# Minibinder mutations against the Arp2/3 complex 41 kDa subunit

The target is the Arp2/3 complex 41 kDa subunit.

Target sequence: MAEVYSFGINPVTTHAWNNTRQQLAFTPNNQEVHLYQYEKAANDWSQLDVLDGHDLKVTGIDWAPNTNRIVTCSADRNAYVWTQNNDDKKWKPTLVLLRINRAATCVKWSPLENKFAAGSGARLISVCYFESENDWWVAKHIKKPIKSTITCLD

Starting binder: RRVITFSLTDDDGTTFILEYIYDDDGNLRRIVLSASDSSSGSSAHAVLDVDKRGRITNETRERVTR

In silico complex, binder last:
């Protein structure tokens, strides 16, 4: 039986908690990432933000616990790094051009949180780092995975 | 139909559960966010109904305090 099931979203790669575990990012199988917080004093959930910059379904989410940044990737073949504005607490996107020709499938911060890796079809891994001279993120492609890299699932 | 569940417990002993509920065709239809504290018996849930386009069509809140 040939099964071509892409239901779009792998829930293992498309949710992330923050460092205190009280804030959760997830996608409802579309281009958005929804942020919720448990309010312990009220014993209730509240919606904090909706991260809406991708053109197609989000396929990967990771939350950097120390720098408090979120990275997302999507079937639109790009990633975004989201940083929280201290003044209004809203999350602002920075586009990362992965320059890949297949959907991104997962994304993970390095342990130092200065780089992230994005996986795509055909086992291509993009390692992305911020280049301060040009104020942008640069993706370098790896055709043979580095054993010490952050694991994308599969 | 399939349910995929993720859980963790914070330092204060609150257990958080994220549930993804799929229909028989593999479409995501419901997401449930849960927080519970076993020492107090309190729990809070947000139940999100999702359509086939990924839009949240309904959100229900449920709280239990003991």

All structures and changes in binding are computed predictions that have not been checked by experiment.

## Trial 1: Y20E

Binder Y20, on strand 2, rests against target P11. With glutamate there, predicted binding is much weaker. The variant has no reliable modelled placement, so its contacts are unknown. Losing the ring, adding a negative charge, or both could be responsible.

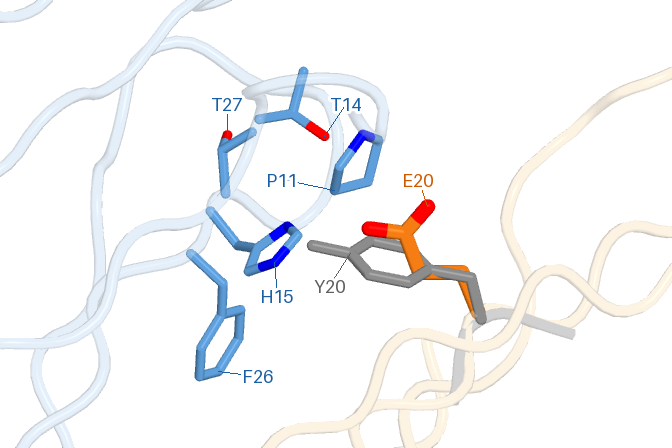
Y20E near target P11, T14, H15, F26 and T27, with the old side chain in gray, the new one in orange and target residues in blue. Only one of the repeated predictions is pictured each time, with dashes for its possible hydrogen bonds; the text counts only contacts that most of the models share.

## Trial 2: L33K and G54A

On binder strand 3, L33 lies against target F26, Y36 and W45 and forms a backbone hydrogen bond to W45. The backbone of binder G54, in a loop, bonds to target N30. The double mutant is expected to be a much weaker binder and cannot be placed with confidence. Lysine may suit the aromatic patch poorly, or alanine may strain the loop; the effects are not separated.

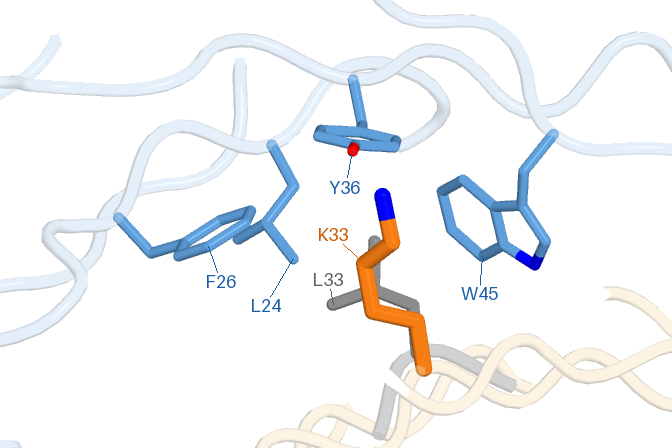
L33K with the designs superimposed, beside target L24, F26, Y36 and W45.

## Trial 3: F16D and R61Y

Binder F16, on strand 2, touches target R21, Q22, Y38 and W45. Binder R61, on strand 5, forms a salt bridge with target D44, lies against W45 and hydrogen-bonds to its backbone. Predicted binding is much weaker, and no dependable complex emerges. Removing either the large nonpolar ring or the positive charge could account for this.

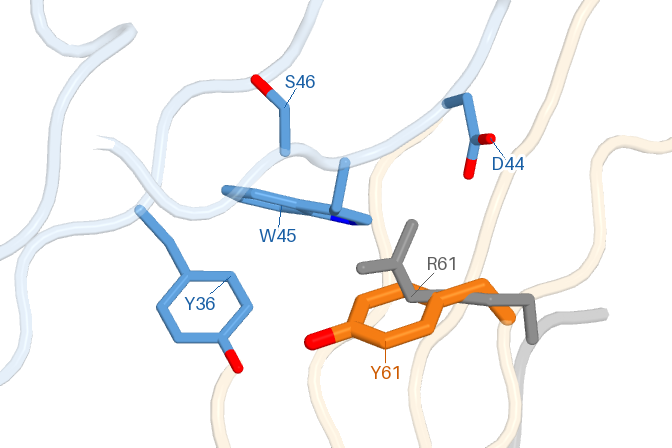
R61Y with the designs superimposed, beside target Y36, D44, W45 and S46.

## Trial 4: S42N and R61K

Binder S42, on strand 4, only grazes target N43, while binder R61 engages target D44 and W45. This pair is expected to give a stronger binder, and both mutations are carried forward.

N42 sits more fully against target N43. K61 keeps the salt bridge and the hydrogen bond, though it no longer lies against W45. Binder V64 and T65 gain hydrogen bonds to N43, while binder E59 and R63 pack less closely. The extra contact around N43 may explain the gain, but neither mutation can be credited alone.

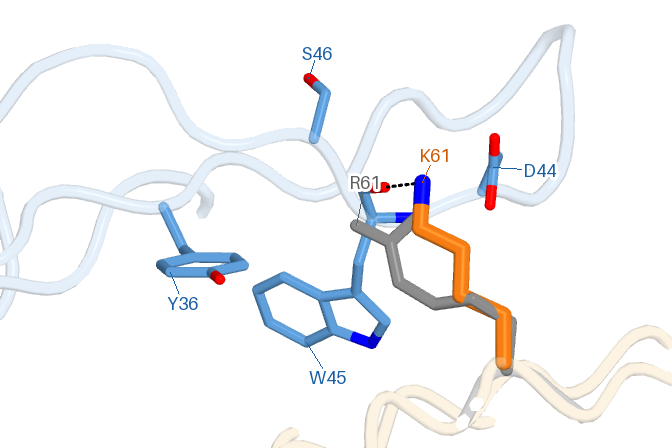
R61K beside target Y36, D44, W45 and S46.

## Trial 5: F16L

In the best design so far, binder F16 spans target W17, R21, Q22, Y38 and W45. Leucine makes predicted binding weaker. It still meets the aromatic residues but falls short of R21 and Q22, suggesting that the site needs the ring's breadth as well as its nonpolar character.

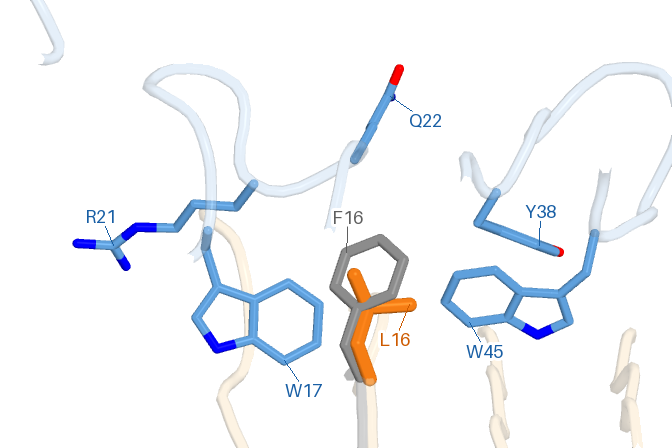
F16L among target W17, R21, Q22, Y38 and W45.

## Trial 6: L48W

Binder L48, on strand 4, nestles against target F26 and Y36. The tryptophan variant is expected to be a much weaker binder. W48 keeps both partners and adds a hydrogen bond to Y36, but binder L33 loses F26 and Y36, and binder F16 loses target R21. The bulky ring probably displaces neighbouring side chains.

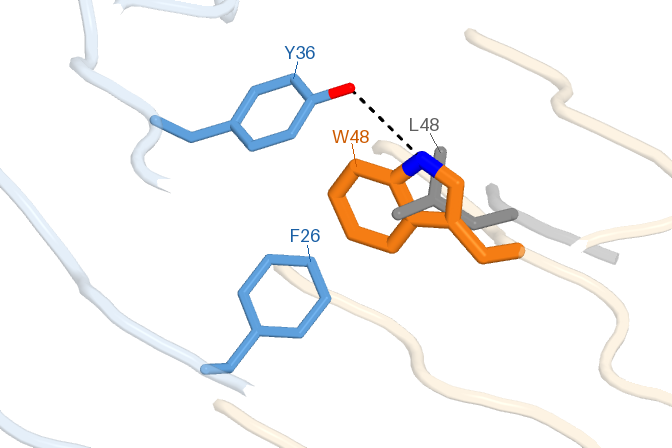
L48W beside target F26 and Y36.

## Trial 7: L8A

On binder strand 1, L8 contacts target W17 and R21. Predicted binding is stronger with alanine, and L8A joins the best design so far.

A8 retains both partners. Binder Y20 now reaches target T13 and the backbone of T14, while binder I4 and F6 leave target P11 and F6 also leaves V12. A smaller side chain may let the sheet settle differently, though the contacts do not clearly explain the gain.

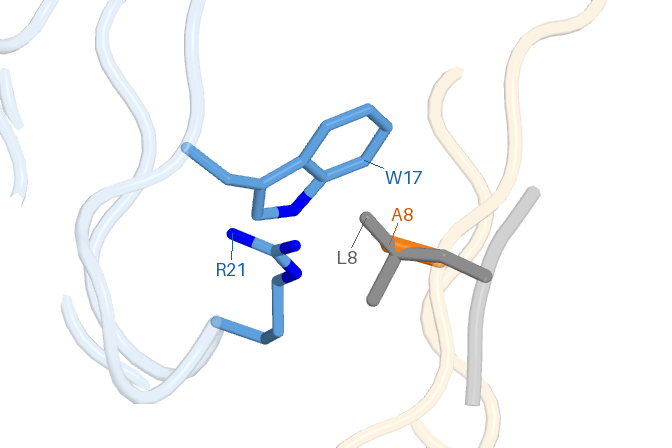
L8A beside target W17 and R21.

## Trial 8: F6R

Binder F6, also on strand 1, now touches only target H15. Arginine leaves predicted binding about the same and is not carried forward. R6 lies along both H15 and target W17, so its long chain can apparently stand in for the ring.

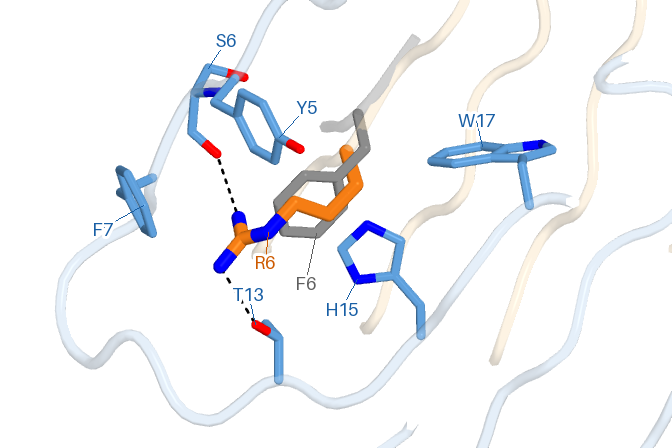
F6R near target Y5, S6, F7, T13, H15 and W17.

## Trial 9: L48E

Glutamate replaces binder L48, which contacts target F26 and Y36. The result is expected to be a much weaker binder. The modelled binder moves to a different position, where E48 merely brushes target T59, G60, T105 and C106. Burying a carboxylate against the original aromatic pair is probably too costly.

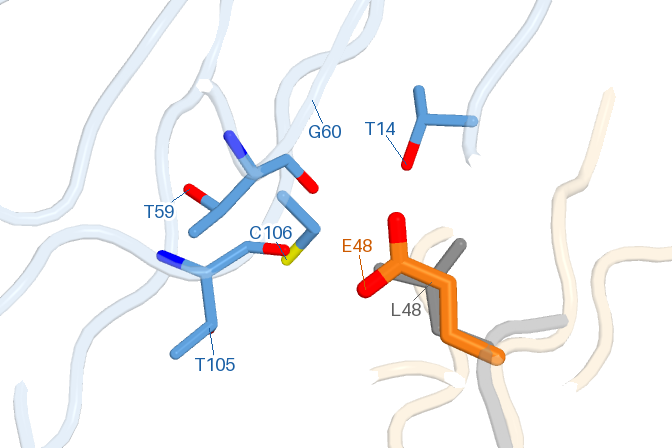
L48E with the designs superimposed, near target T14, T59, G60, T105 and C106.

## Trial 10: L33V

Valine shortens binder L33, the neighbour of target F26, Y36 and W45. Predicted binding is essentially unchanged, and leucine stays. V33 trades Y36 for target L24 while keeping F26, W45 and the backbone hydrogen bond. The patch seems to accept a smaller side chain that remains nonpolar.

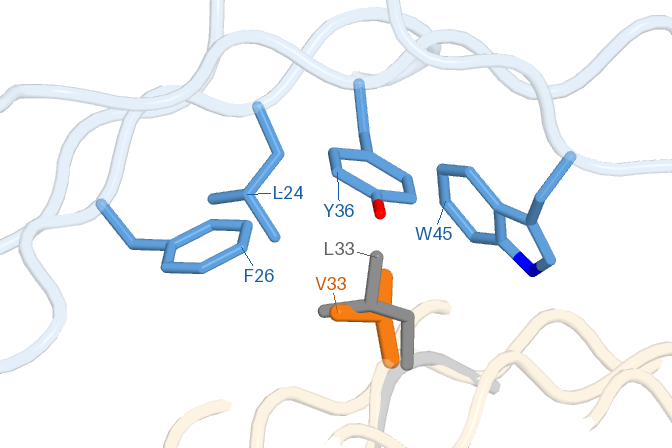
L33V among target L24, F26, Y36 and W45.

## Trial 11: L48I

Binder L48, against target F26 and Y36, becomes its isomer isoleucine. Predicted binding is much weaker. I48 keeps both partners and nearby binder residues gain contacts, although binder D10 loses its salt bridge to target K40. These changes do not readily explain so large a drop. Together with L48W and L48E, the result suggests that leucine's exact shape matters.

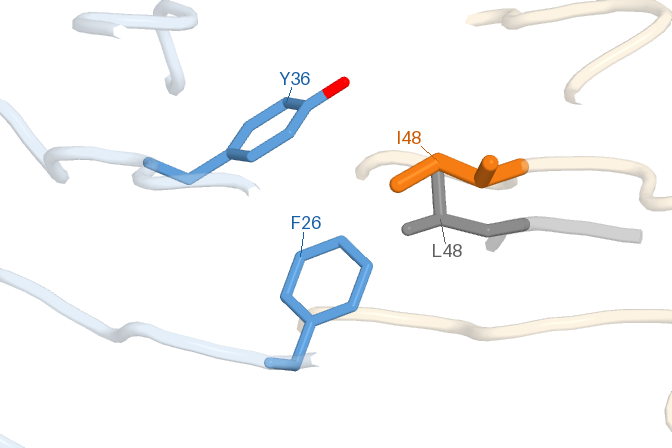
L48I beside target F26 and Y36.

## Trial 12: L33Q

Glutamine takes the place of binder L33 against target F26, Y36 and W45. This variant is expected to be a weaker binder. Q33 touches the same rings and target L24, but the backbone hydrogen bond to W45 disappears, as does the bond from binder E59 to Y36. A polar amide probably suits this patch less well than leucine or valine.

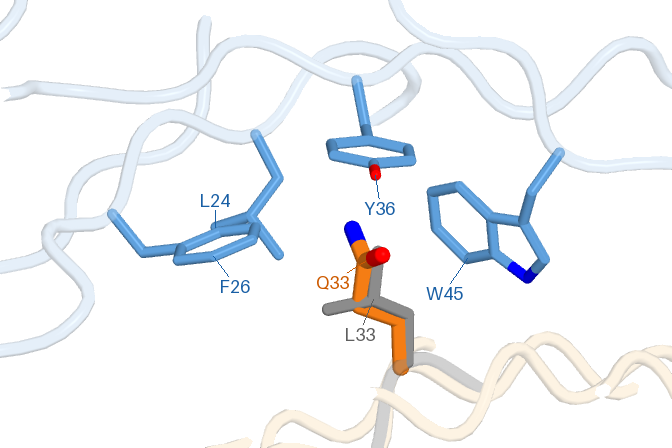
L33Q among target L24, F26, Y36 and W45.

## Trial 13: F16P

Proline replaces binder F16, which reaches target W17, R21, Q22, Y38 and W45. Predicted binding is weaker. P16 keeps only W17 and W45. Binder T9 and D12 gain hydrogen bonds, but binder A44 loses its backbone bond to W45 and binder D10 its salt bridge to target K40. Like leucine, proline probably covers too little of the site, and it may also distort the strand.

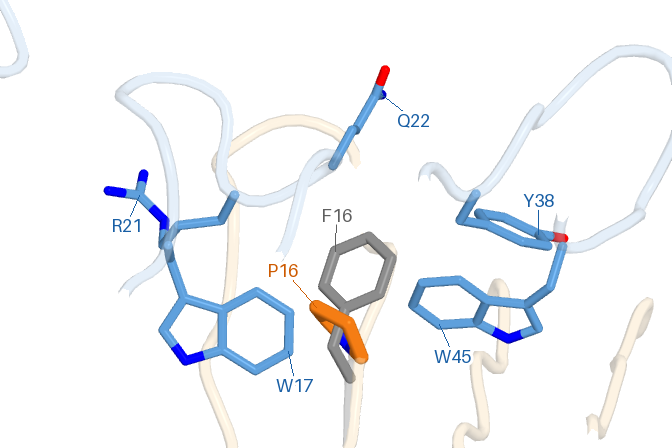
F16P among target W17, R21, Q22, Y38 and W45.

## Trial 14: Y20R

Binder Y20 now touches target T13 and hydrogen-bonds to the backbone of target T14. With arginine, the design is expected to be a stronger binder, and the mutation is kept.

R20 gives up those contacts and hydrogen-bonds to target N29 and the backbone of T27. The ring is evidently dispensable here. A long hydrogen-bond donor seems to suit this loop, which would also fit the result for glutamate, although Y20E was made in an earlier design.

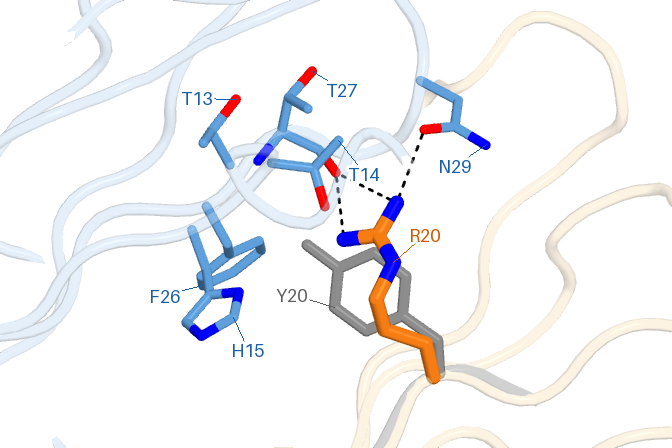
Y20R near target T13, T14, H15, F26, T27 and N29.

## Trial 15: L33E

Binder L33, set among target F26, Y36 and W45, becomes glutamate. Predicted binding is much weaker, and the variant's position on the target is uncertain. Valine, glutamine and glutamate together suggest that polarity is costly here and a negative charge more so.

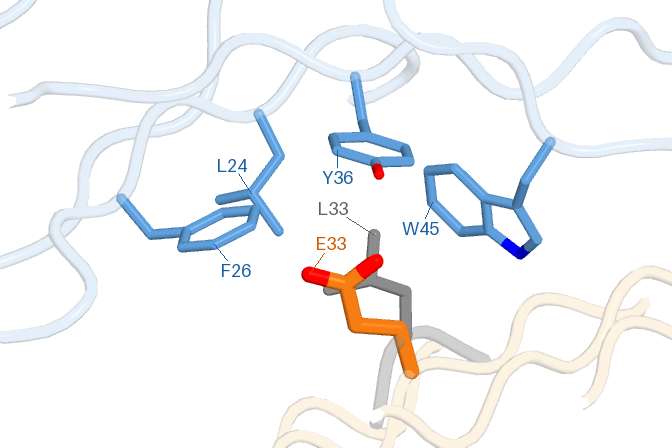
L33E with the designs superimposed, beside target L24, F26, Y36 and W45.

## Trial 16: A46E

Binder A46, on strand 4, sits against target W45. Glutamate is expected to make a much weaker binder. The modelled complex rearranges, with E46 forming a salt bridge to target K108. The original site probably cannot accommodate a larger, charged side chain, and the new ion pair does not appear to compensate.

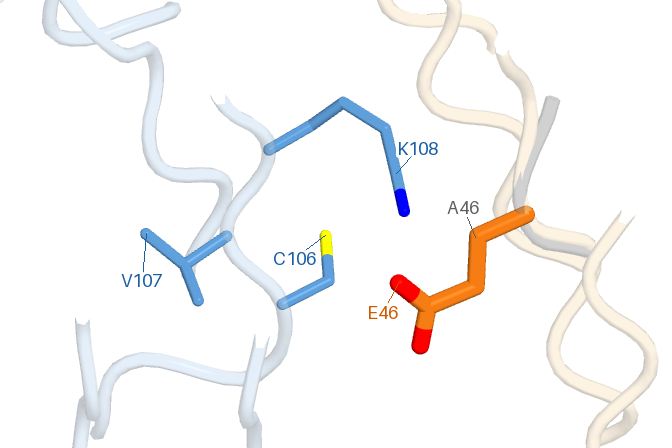
A46E with the designs superimposed, near target C106, V107 and K108.

## The resulting design

The best design overall comes from trial 14 and carries L8A, Y20R, S42N and R61K. Its predicted binding is much stronger than that of the starting binder, and its interface is modelled with confidence.

Final binder: RRVITFSATDDDGTTFILERIYDDDGNLRRIVLSASDSSSGNSAHAVLDVDKRGRITNETKERVTR

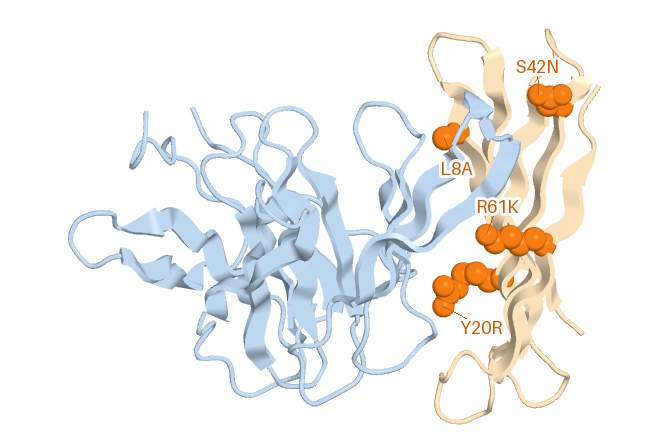
The final complex, with the target in pale blue, the binder in pale orange and the side chains that differ from the start as orange spheres.

## What this target wants from a binder

The predictions favor a nonpolar sheet face covering target W17, L24, F26, Y36, Y38 and W45. On the binder, this means phenylalanine over leucine or proline at 16, leucine or valine at 33, and leucine specifically at 48. Alanine is preferred to leucine at 8 and to glutamate at 46. Position 6 accepts phenylalanine or arginine. Binder L18, I31 and A35 also contact this surface but were not varied.

Around that core, the predictions favor polar partners. Binder R20 donates hydrogen bonds toward target T27 and N29, and binder N42 and K61, supported only as a pair, meet target N43 and D44. The final model also has salt bridges from binder D10 and D12 to target K40, and backbone hydrogen bonds to target N43 and W45.

The predictions argue against glutamate at binder positions 20, 33, 46 and 48, glutamine at 33, smaller side chains at 16, and extra bulk or altered branching at 48. An added hydrogen bond or salt bridge is not expected to make up for a disturbed nonpolar core.